Biochemist: Our target is the autolysin from Clostridium neonatale, or possibly one domain of it. The binder, a three-helix minibinder, lies across a surface rich in aromatic side chains, with charged and polar residues around them. Here are the sequences.
Target: MQTGWIKDNERWYFLSQSGDMKTGWQYIDGAWYYLNEESDGYMGVMKTGWVYTGGKWYLLSESGKMNTGWIQDNGKWYYLNENGSMAVNTTVDGYSIGAYGSLL
Starting binder: QPQTVEELMELVQIAFMQKLSNMSLETQDELEAEMLKVDEEAEKGNPDAMEMAEAVMAKVEAQ

The predicted pose of the binder on its target:
């Protein structure tokens, strides 16, 4: 029986100690991950990059870890709140953030 | 299927964010400006705002 992180067909999944595939937000080894919740053939797949869930945007690293704080992506700066959500239409540390999350 | 400009622009943003790695900074700036223009015209009650949103979606999807 496989448990923990598994790689299958170039995709990462996380299995509980009982072998159940996890989905949604999971706190694993000191970091947050988002495992696909859609019944789209990719349920449980660890997501990377920009994710829209719960009405909010998140940015997951190449290893799947949720980013917080200031992060530069594709040459643009974004701010991810402590809960990981992208800041929009606000000021952070004296810097203005636009409607689509990038630093003005 | 979106029924309002606001609902369509949410889908536009989803597509846009998924396409960021395919864009130059110039293209990203241009598309963000177009998205903001749609939002502005929709807020003014411009009856063309839905068609404008559809045009921006097509540009984003082409990335």
């Amino acid at each position: 029986m496989q448990t923990g992180w598994i790689k299958d067909n170039e995709r990462w999944y996380f299995l509980s100690q009982s072998g159940d595939m996890k989905t949604g937000w999971q706190y694993i080894d000191g970091a947050w991950y988002y495992l696909n919740e859609e019944s789209d053939g990719y349920m449980g797949v660890m997501k990377t990059g920009w994710v829209y869930t719960g009405g909010k945007w998140y940015l997951l690293s190449e290893s799947g870890k949720m980013n917080t704080g200031w992060i530069q992506d594709n040459g643009k700066w974004y701010y991810l709140n402590e809960n990981g959500s992208m800041a929009v239409n606000t000021t952070v540390d004296g810097y203005s953030i636009g409607a689509y999350g990038s630093l003005l | 299927q979106p029924q309002t400009v606001e609902e369509l622009m949410e889908l536009v943003q989803i597509a846009f964010m998924q396409k960021l790695s395919n864009m130059s900074l110039e293209t990203q700036d241009e598309l963000e400006a177009e998205m903001l223009k749609v939002d502005e015209e929709a807020e003014k009650g411009n009856p063309d705002a839905m068609e404008m949103a559809e045009a921006v979606m097509a540009k984003v999807e082409a990335q």
What holds the two together at the start?

Structural biologist: Helix 1 of the binder lies over target residues Trp50, Tyr52, Trp57 and Tyr100, mostly through Gln13, Ile14, Met17 and Leu20. Helix 2 covers Gly75 and Lys76 with Leu25, pairs Asp29 with Lys76, and reaches Tyr100 with Met35, Leu36 and Asp39. None of this is measured: the structures are modelled, and each effect comes from comparing the interface scores a structure prediction model gives.

Biochemist: Take Gln13Met/Met17Lys/Met23Ala/Asp29Glu. In helix 1, Gln13 rests on the target's Trp57 and Tyr100, and Met17 on Trp50 and Trp57. Met23, in the loop, hydrogen-bonds to Asn74 through its backbone, and Asp29 pairs with Lys76. Is the interaction with the target likely to be reinforced by these replacements?

Structural biologist: No, it is likely undermined, and by a large margin. The model no longer places this mutant confidently, so there are no new contacts to read. One plausible contributor is Lys17, which brings a charge to a spot where Met17 lay against two tryptophans. The starting design remains the reference.

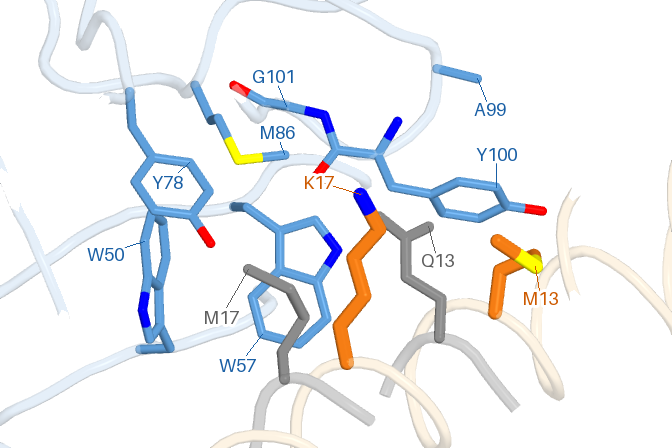
Close-up of Gln13Met and Met17Lys, laid onto the earlier design's pose, with old side chains gray, new ones orange and target residues, including Trp50, Trp57 and Tyr100, blue. Dashes in these pictures mark polar contacts in a single prediction; the discussion ignores those that don't recur across predictions.

Biochemist: Next, Met17Phe/Leu20Lys. Met17 sits on Trp50 and Trp57; Leu20, one turn along helix 1, packs on Trp50, and its backbone hydrogen-bonds to Asn74. Is this mutant worse at binding than the best design so far?

Structural biologist: No, it's predicted to be better, and both replacements carry forward. Phe17 keeps the two tryptophans and also reaches Tyr78 and Met86. Lys20 forms a salt bridge with Asp73 and a hydrogen bond with Tyr78, and keeps its backbone bond to Asn74. A likely reason is that a broad aromatic ring and a positive charge each find a matching partner, though the pair was only tested together.

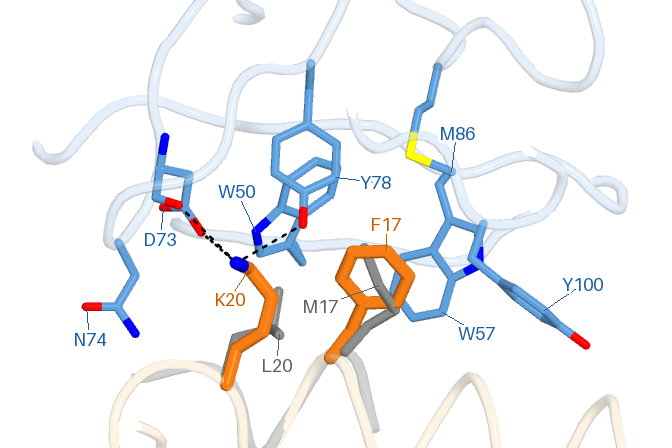
Close-up of Met17Phe and Leu20Lys, with target residues Trp50, Trp57, Asp73, Asn74, Tyr78 and Met86.

Biochemist: Now Glu10Phe/Ser21Leu/Leu25Val/Glu32Ala. Glu10 hydrogen-bonds to Tyr52 and lies against it. Ser21 only grazes Asn74. Leu25, at the start of helix 2, covers Gly75 and Lys76, and Glu32 pairs with Lys76 and hydrogen-bonds to Ser102. How does this mutant compare with the best design so far in its affinity for the target?

Structural biologist: It falls well short in the predictions. No dependable pose emerges, so the blame can't be divided among the four. Removing the acids at 10 and 32 probably hurts, since both had polar partners on the target. All four are dropped.

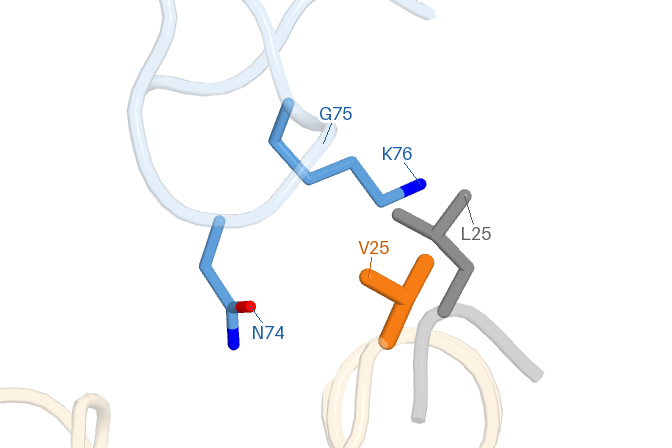
Close-up of Leu25Val, with target residues Asn74, Gly75 and Lys76.

Biochemist: Consider Leu25Ala/Asp39Tyr. Leu25 still covers Gly75 and Lys76, while Asp39, further down helix 2, hydrogen-bonds to Tyr100. Is binding lost with this pair?

Structural biologist: Yes, binding is predicted to decline sharply. The model offers no trustworthy arrangement for either new residue. Alanine is much smaller than leucine, so it probably covers less of the Gly75 and Lys76 patch, but Asp39Tyr may share the blame. The best design so far stands.

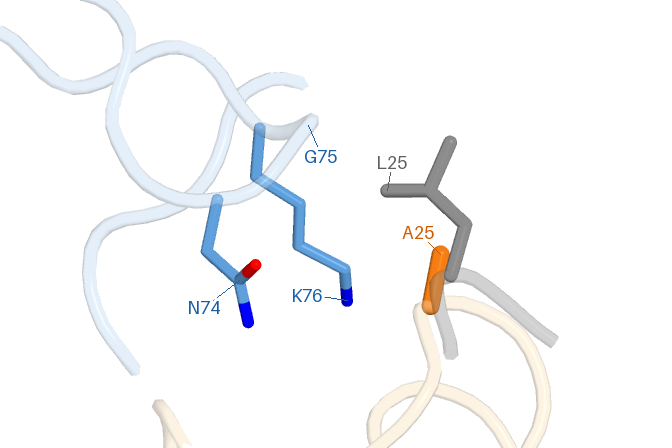
Close-up of Leu25Ala, with target residues Asn74, Gly75 and Lys76.

Biochemist: What about Lys20Tyr/Glu32Tyr? Lys20 pairs with Asp73 and touches Tyr78; Glu32 pairs with Lys76 and hydrogen-bonds to Ser102. Assuming this mutant were built, would it beat the best design so far at binding the target?

Structural biologist: Probably not; the predictions put it far behind. The pose is again too uncertain to show what the tyrosines do. The replacements remove a charge facing Asp73 and another facing Lys76, which is the likeliest cost. Neither is kept.

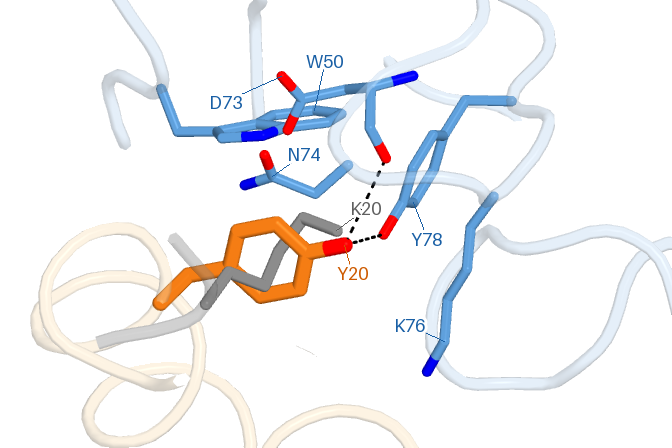
Close-up of Lys20Tyr, with target residues Trp50, Asp73, Asn74, Lys76 and Tyr78.

Biochemist: Then Gln13Trp/Phe17Leu. Gln13 lies on Trp57 and Tyr100, and Phe17 spans Trp50, Trp57, Tyr78 and Met86. Is the interaction likely to be reinforced?

Structural biologist: No, it's likely undermined, though here the predicted pose survives. Trp13 gains ground, touching Met86 and Val88 and hydrogen-bonding to the backbone of Tyr100. Leu17 keeps the tryptophans but loses Tyr78 and Met86, perhaps because it is smaller than phenylalanine. On balance the mutant is worse, so Gln13 and Phe17 stay.

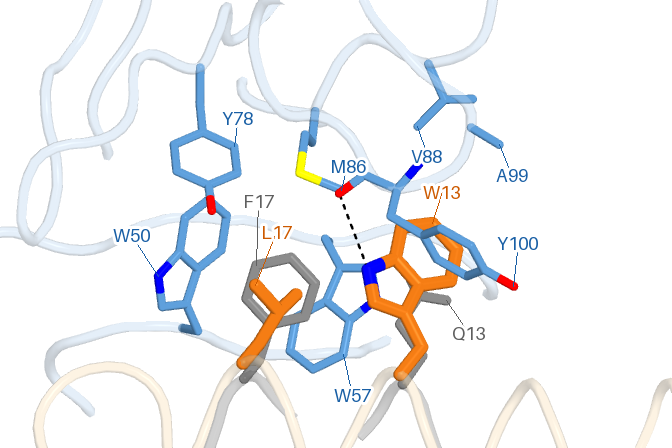
Close-up of Gln13Trp and Phe17Leu, with target residues Trp50, Trp57, Tyr78, Met86, Val88 and Tyr100.

Biochemist: Let me ask about Leu25Gln/Leu36Ala, both in helix 2. Leu25 covers Gly75 and Lys76; Leu36 packs on Tyr100. Is this mutant worse at binding than the best design so far?

Structural biologist: Yes, much worse by prediction, and its placement on the target becomes unreliable. Both replacements give up greasy bulk, one for a polar side chain and one for a small one, which may explain the loss. The earlier design is retained.

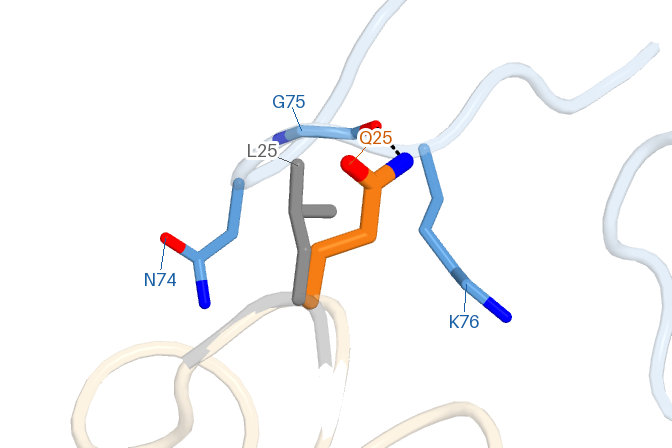
Close-up of Leu25Gln, with target residues Asn74, Gly75 and Lys76.

Biochemist: And Phe17Ser/Leu36Ile? Phe17 is the residue on Trp50, Trp57, Tyr78 and Met86, and Leu36 the one on Tyr100. I would like to know how its affinity compares with that of the best design so far.

Structural biologist: It is expected to fall far short, with no settled pose to examine. Serine is small and polar, so it is a poor substitute for a ring among aromatic neighbors. What Leu36Ile adds can't be separated. Both are set aside.

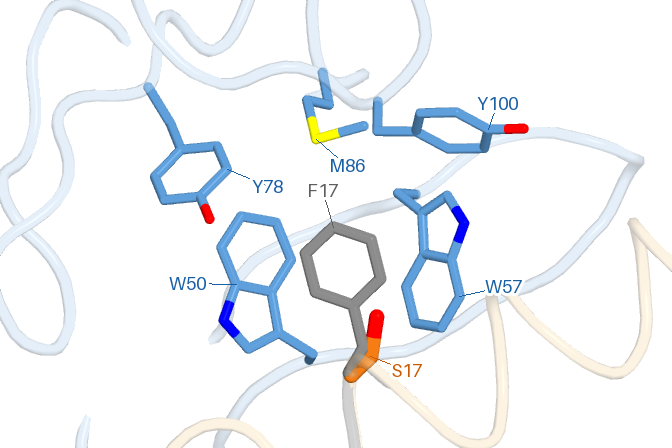
Close-up of Phe17Ser, laid onto the earlier design's pose, with target residues Trp50, Trp57, Tyr78, Met86 and Tyr100.

Biochemist: The same positions again, as Phe17Leu/Leu36Gln: Phe17 on its aromatic cluster, Leu36 on Tyr100. Is binding lost?

Structural biologist: Yes, the predicted decline is large, and the binder's position can't be modelled with confidence. Gln36 puts a polar side chain where a greasy one met Tyr100, which may add to the cost of a smaller residue 17. The best design so far is unchanged.

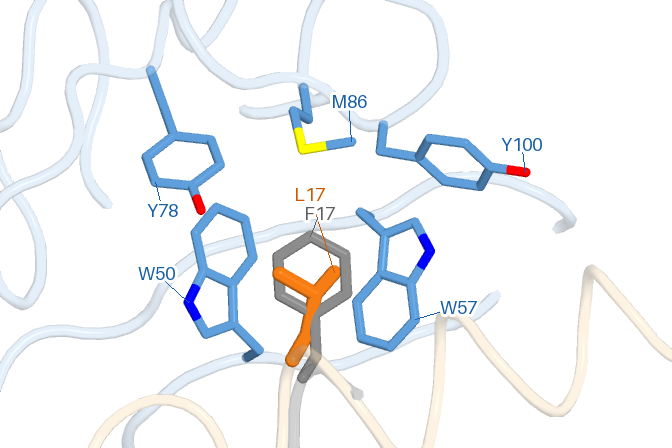
Close-up of Phe17Leu, with target residues Trp50, Trp57, Tyr78, Met86 and Tyr100.

Biochemist: How about Leu25Ile/Asp29Arg? Leu25 covers Gly75 and Lys76, and Asp29 forms a salt bridge with that same lysine. If built, would this mutant beat the best design so far?

Structural biologist: Most likely not; it's predicted to be far weaker, and no clear interface forms. Arg29 would set a positive charge near Lys76 in place of a negative one, so repulsion is a reasonable suspect. The part played by Leu25Ile is unknown. Neither replacement advances.

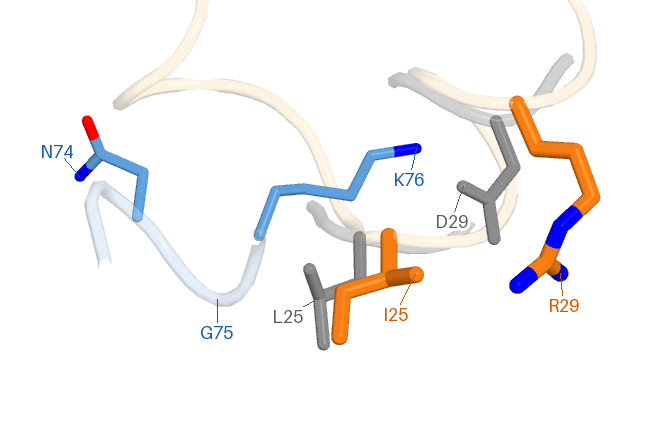
Close-up of Leu25Ile and Asp29Arg, with target residues Asn74, Gly75 and Lys76.

Biochemist: Glu10Leu/Asp39Gly touches both ends of the site. Glu10 hydrogen-bonds to Tyr52 and packs on it; Asp39 hydrogen-bonds to Tyr100. Is the interaction likely to be reinforced?

Structural biologist: No, likely undermined, and heavily. The predicted complex loses its definition. Neither leucine nor glycine has a side chain that can hydrogen-bond to those tyrosines, which probably matters. Glu10 and Asp39 remain.

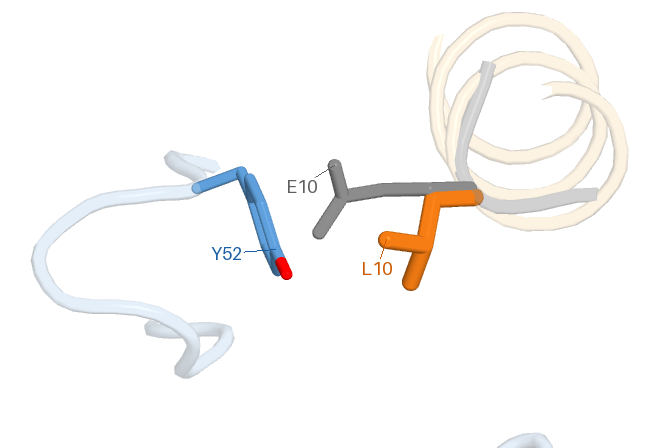
Close-up of Glu10Leu, laid onto the earlier design's pose, with target residue Tyr52.

Biochemist: Now Gln28Met/Val60Ile. In helix 2, Gln28 lies on Lys76 and its side chain hydrogen-bonds to the backbone of Asn74. Val60, in helix 3, has no steady contact with the target. Is this mutant worse than the best design so far?

Structural biologist: No, it's predicted to be better, and both replacements are carried forward. Met28 gives up the hydrogen bond but packs on both Asn74 and Lys76. Its flexible, greasy side chain may suit the carbon chain of that lysine. Ile60 still makes no steady contact, so its share is unclear.

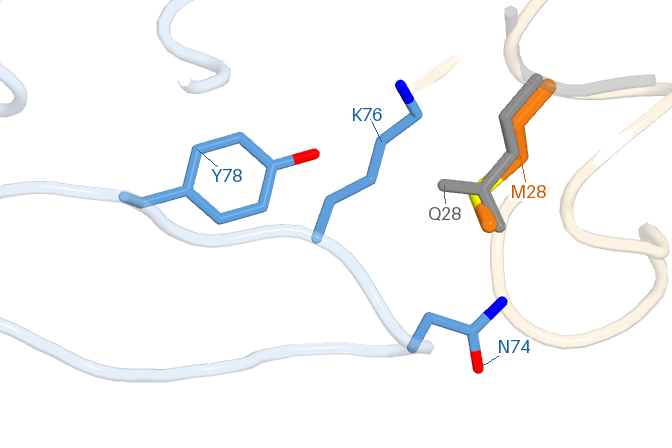
Close-up of Gln28Met, with target residues Asn74, Lys76 and Tyr78.

Biochemist: Next comes Glu10Pro/Phe17Met/Lys20Phe/Leu25Val. Glu10 hydrogen-bonds to Tyr52, Phe17 holds the aromatic cluster, Lys20 pairs with Asp73 and packs on Trp50, and Leu25 covers Gly75 and Lys76. How does its affinity compare?

Structural biologist: It's predicted to fall a long way short, without a believable pose. Phe20 can't pair with Asp73 as Lys20 does, and that is one likely cost among several. The four can't be untangled, and none is kept.

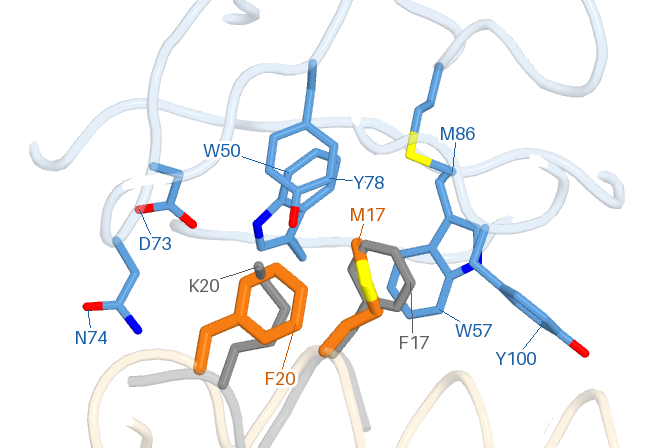
Close-up of Phe17Met and Lys20Phe, with target residues Trp50, Trp57, Asp73, Asn74, Tyr78 and Met86.

Biochemist: Then Gln13Asn/Phe16Tyr/Glu40Ala/Ala55Glu. Gln13 now hydrogen-bonds to Trp57 and packs on Tyr100. Phe16 in helix 1, Glu40 in helix 2 and Ala55 in helix 3 have no steady target contact. Is binding lost?

Structural biologist: No, it's predicted to improve, and all four carry forward. Asn13 keeps the hydrogen bond to Trp57 and packs on both Trp57 and Tyr100; Tyr16 just brushes Lys76. Glu32 loses its salt bridge with Lys76, though it still bonds to Ser102. Asn13 may help by staying polar in a snug spot, but the contacts don't show which replacement matters most.

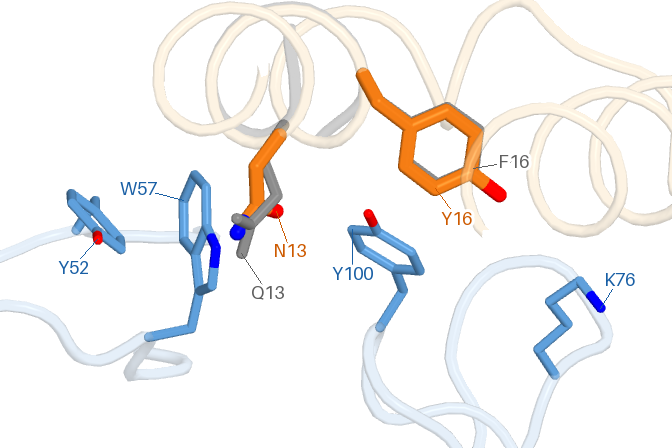
Close-up of Gln13Asn and Phe16Tyr, with target residues Tyr52, Trp57, Lys76 and Tyr100.

Biochemist: What of Glu10Gln/Phe17Trp/Asp29Glu/Glu32His? Glu10 serves Tyr52, Phe17 the aromatic cluster, Asp29 the salt bridge with Lys76, and Glu32 the hydrogen bond to Ser102. Would this mutant, if built, beat the best design so far?

Structural biologist: Probably not; it's predicted to be much worse, and the model can't fix its pose. Tryptophan is bulkier than phenylalanine and may not fit at 17, but with three other replacements present that is only a guess. The previous design holds.

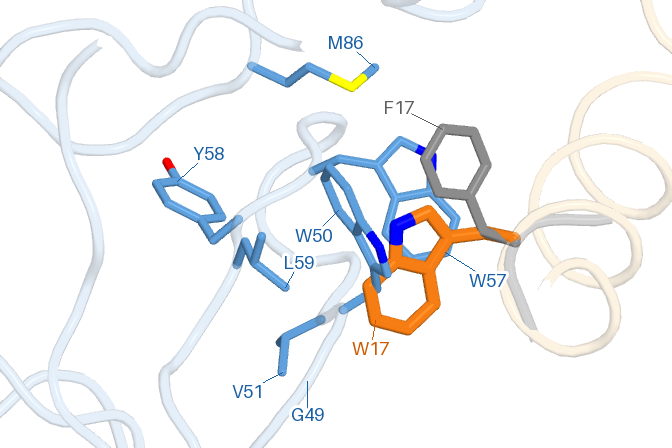
Close-up of Phe17Trp, laid onto the earlier design's pose, with target residues including Trp50, Trp57 and Met86.

Biochemist: Asn13Phe/Phe17Met stays within helix 1. Asn13 hydrogen-bonds to Trp57 and packs on Trp57 and Tyr100; Phe17 touches Trp50, Trp57, Tyr78 and Met86. Is the interaction likely to be reinforced?

Structural biologist: No, likely undermined, though the pose holds. Phe13 reaches Met86 but loses the hydrogen bond to Trp57, while Met17 lets go of Tyr78 and Met86. The extra ring at 13 apparently doesn't repay those losses. Asn13 and Phe17 stay.

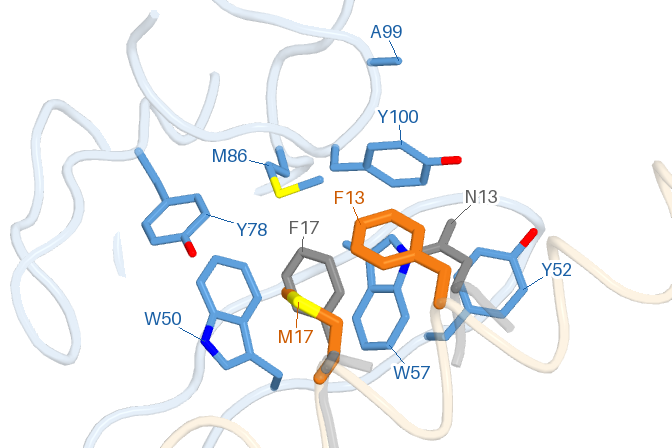
Close-up of Asn13Phe and Phe17Met, with target residues Trp50, Trp57, Tyr78, Met86 and Tyr100.

Biochemist: Consider Ser21Gly/Thr27Glu. Ser21, near the end of helix 1, only grazes Asn74, and Thr27 in helix 2 has no steady target contact. Is this mutant worse than the best design so far?

Structural biologist: No, it's predicted to be better, and both replacements are adopted. Yet Gly21 still only grazes Asn74, and Glu27 touches nothing steadily. The contacts don't explain the gain.

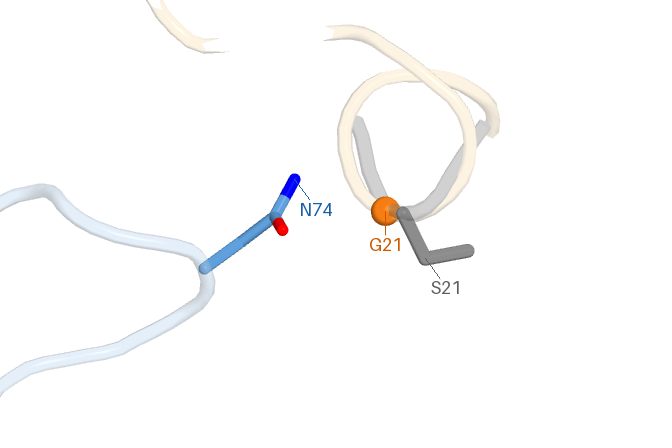
Close-up of Ser21Gly, with target residue Asn74.

Biochemist: So which design comes out on top overall?

Structural biologist: That last one, and it's predicted to be far better than the starting design. It combines Gln13Asn, Phe16Tyr, Met17Phe, Leu20Lys, Ser21Gly, Thr27Glu, Gln28Met, Glu40Ala, Ala55Glu and Val60Ile.
Final binder: QPQTVEELMELVNIAYFQKKGNMSLEEMDELEAEMLKVDAEAEKGNPDAMEMAEEVMAKIEAQ

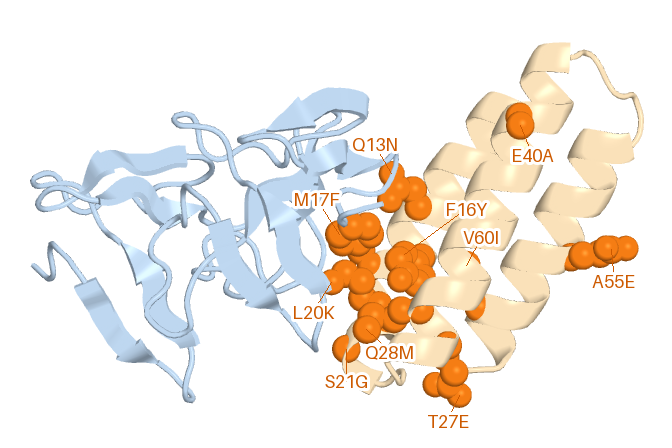
The whole final complex, with the target pale blue, the binder pale orange and the side chains that differ from the start shown as orange spheres.

Biochemist: What, then, does this target want from a binder?

Structural biologist: The predictions favor an aromatic side chain of phenylalanine's size at 17, facing Trp50, Trp57, Tyr78 and Met86. Leucine, methionine, serine and tryptophan there all appear in weaker mutants, always with other replacements. At 13, a small polar residue that can bond to Trp57 looks best; tryptophan and phenylalanine add contacts but come in losing pairs.

Biochemist: And the charges?

Structural biologist: They favor Lys20 opposite Asp73 and Asp29 opposite Lys76. Glu10 beside Tyr52, Glu32 beside Ser102 and Asp39 beside Tyr100 also look worth keeping, since every mutant that changes one of them does far worse. Avoid a positive charge at 29, or trading these polar groups for greasy ones.

Biochemist: And the greasy positions of helix 2?

Structural biologist: Keep Leu25 over Gly75 and Lys76, and Leu36 on Tyr100. Even close relatives, valine or isoleucine at 25 and isoleucine at 36, appear only in mutants that fall far behind. Met28 seems to suit Asn74 and Lys76. None of these replacements was tested alone, so treat each lesson as a well-supported lead rather than a proven rule.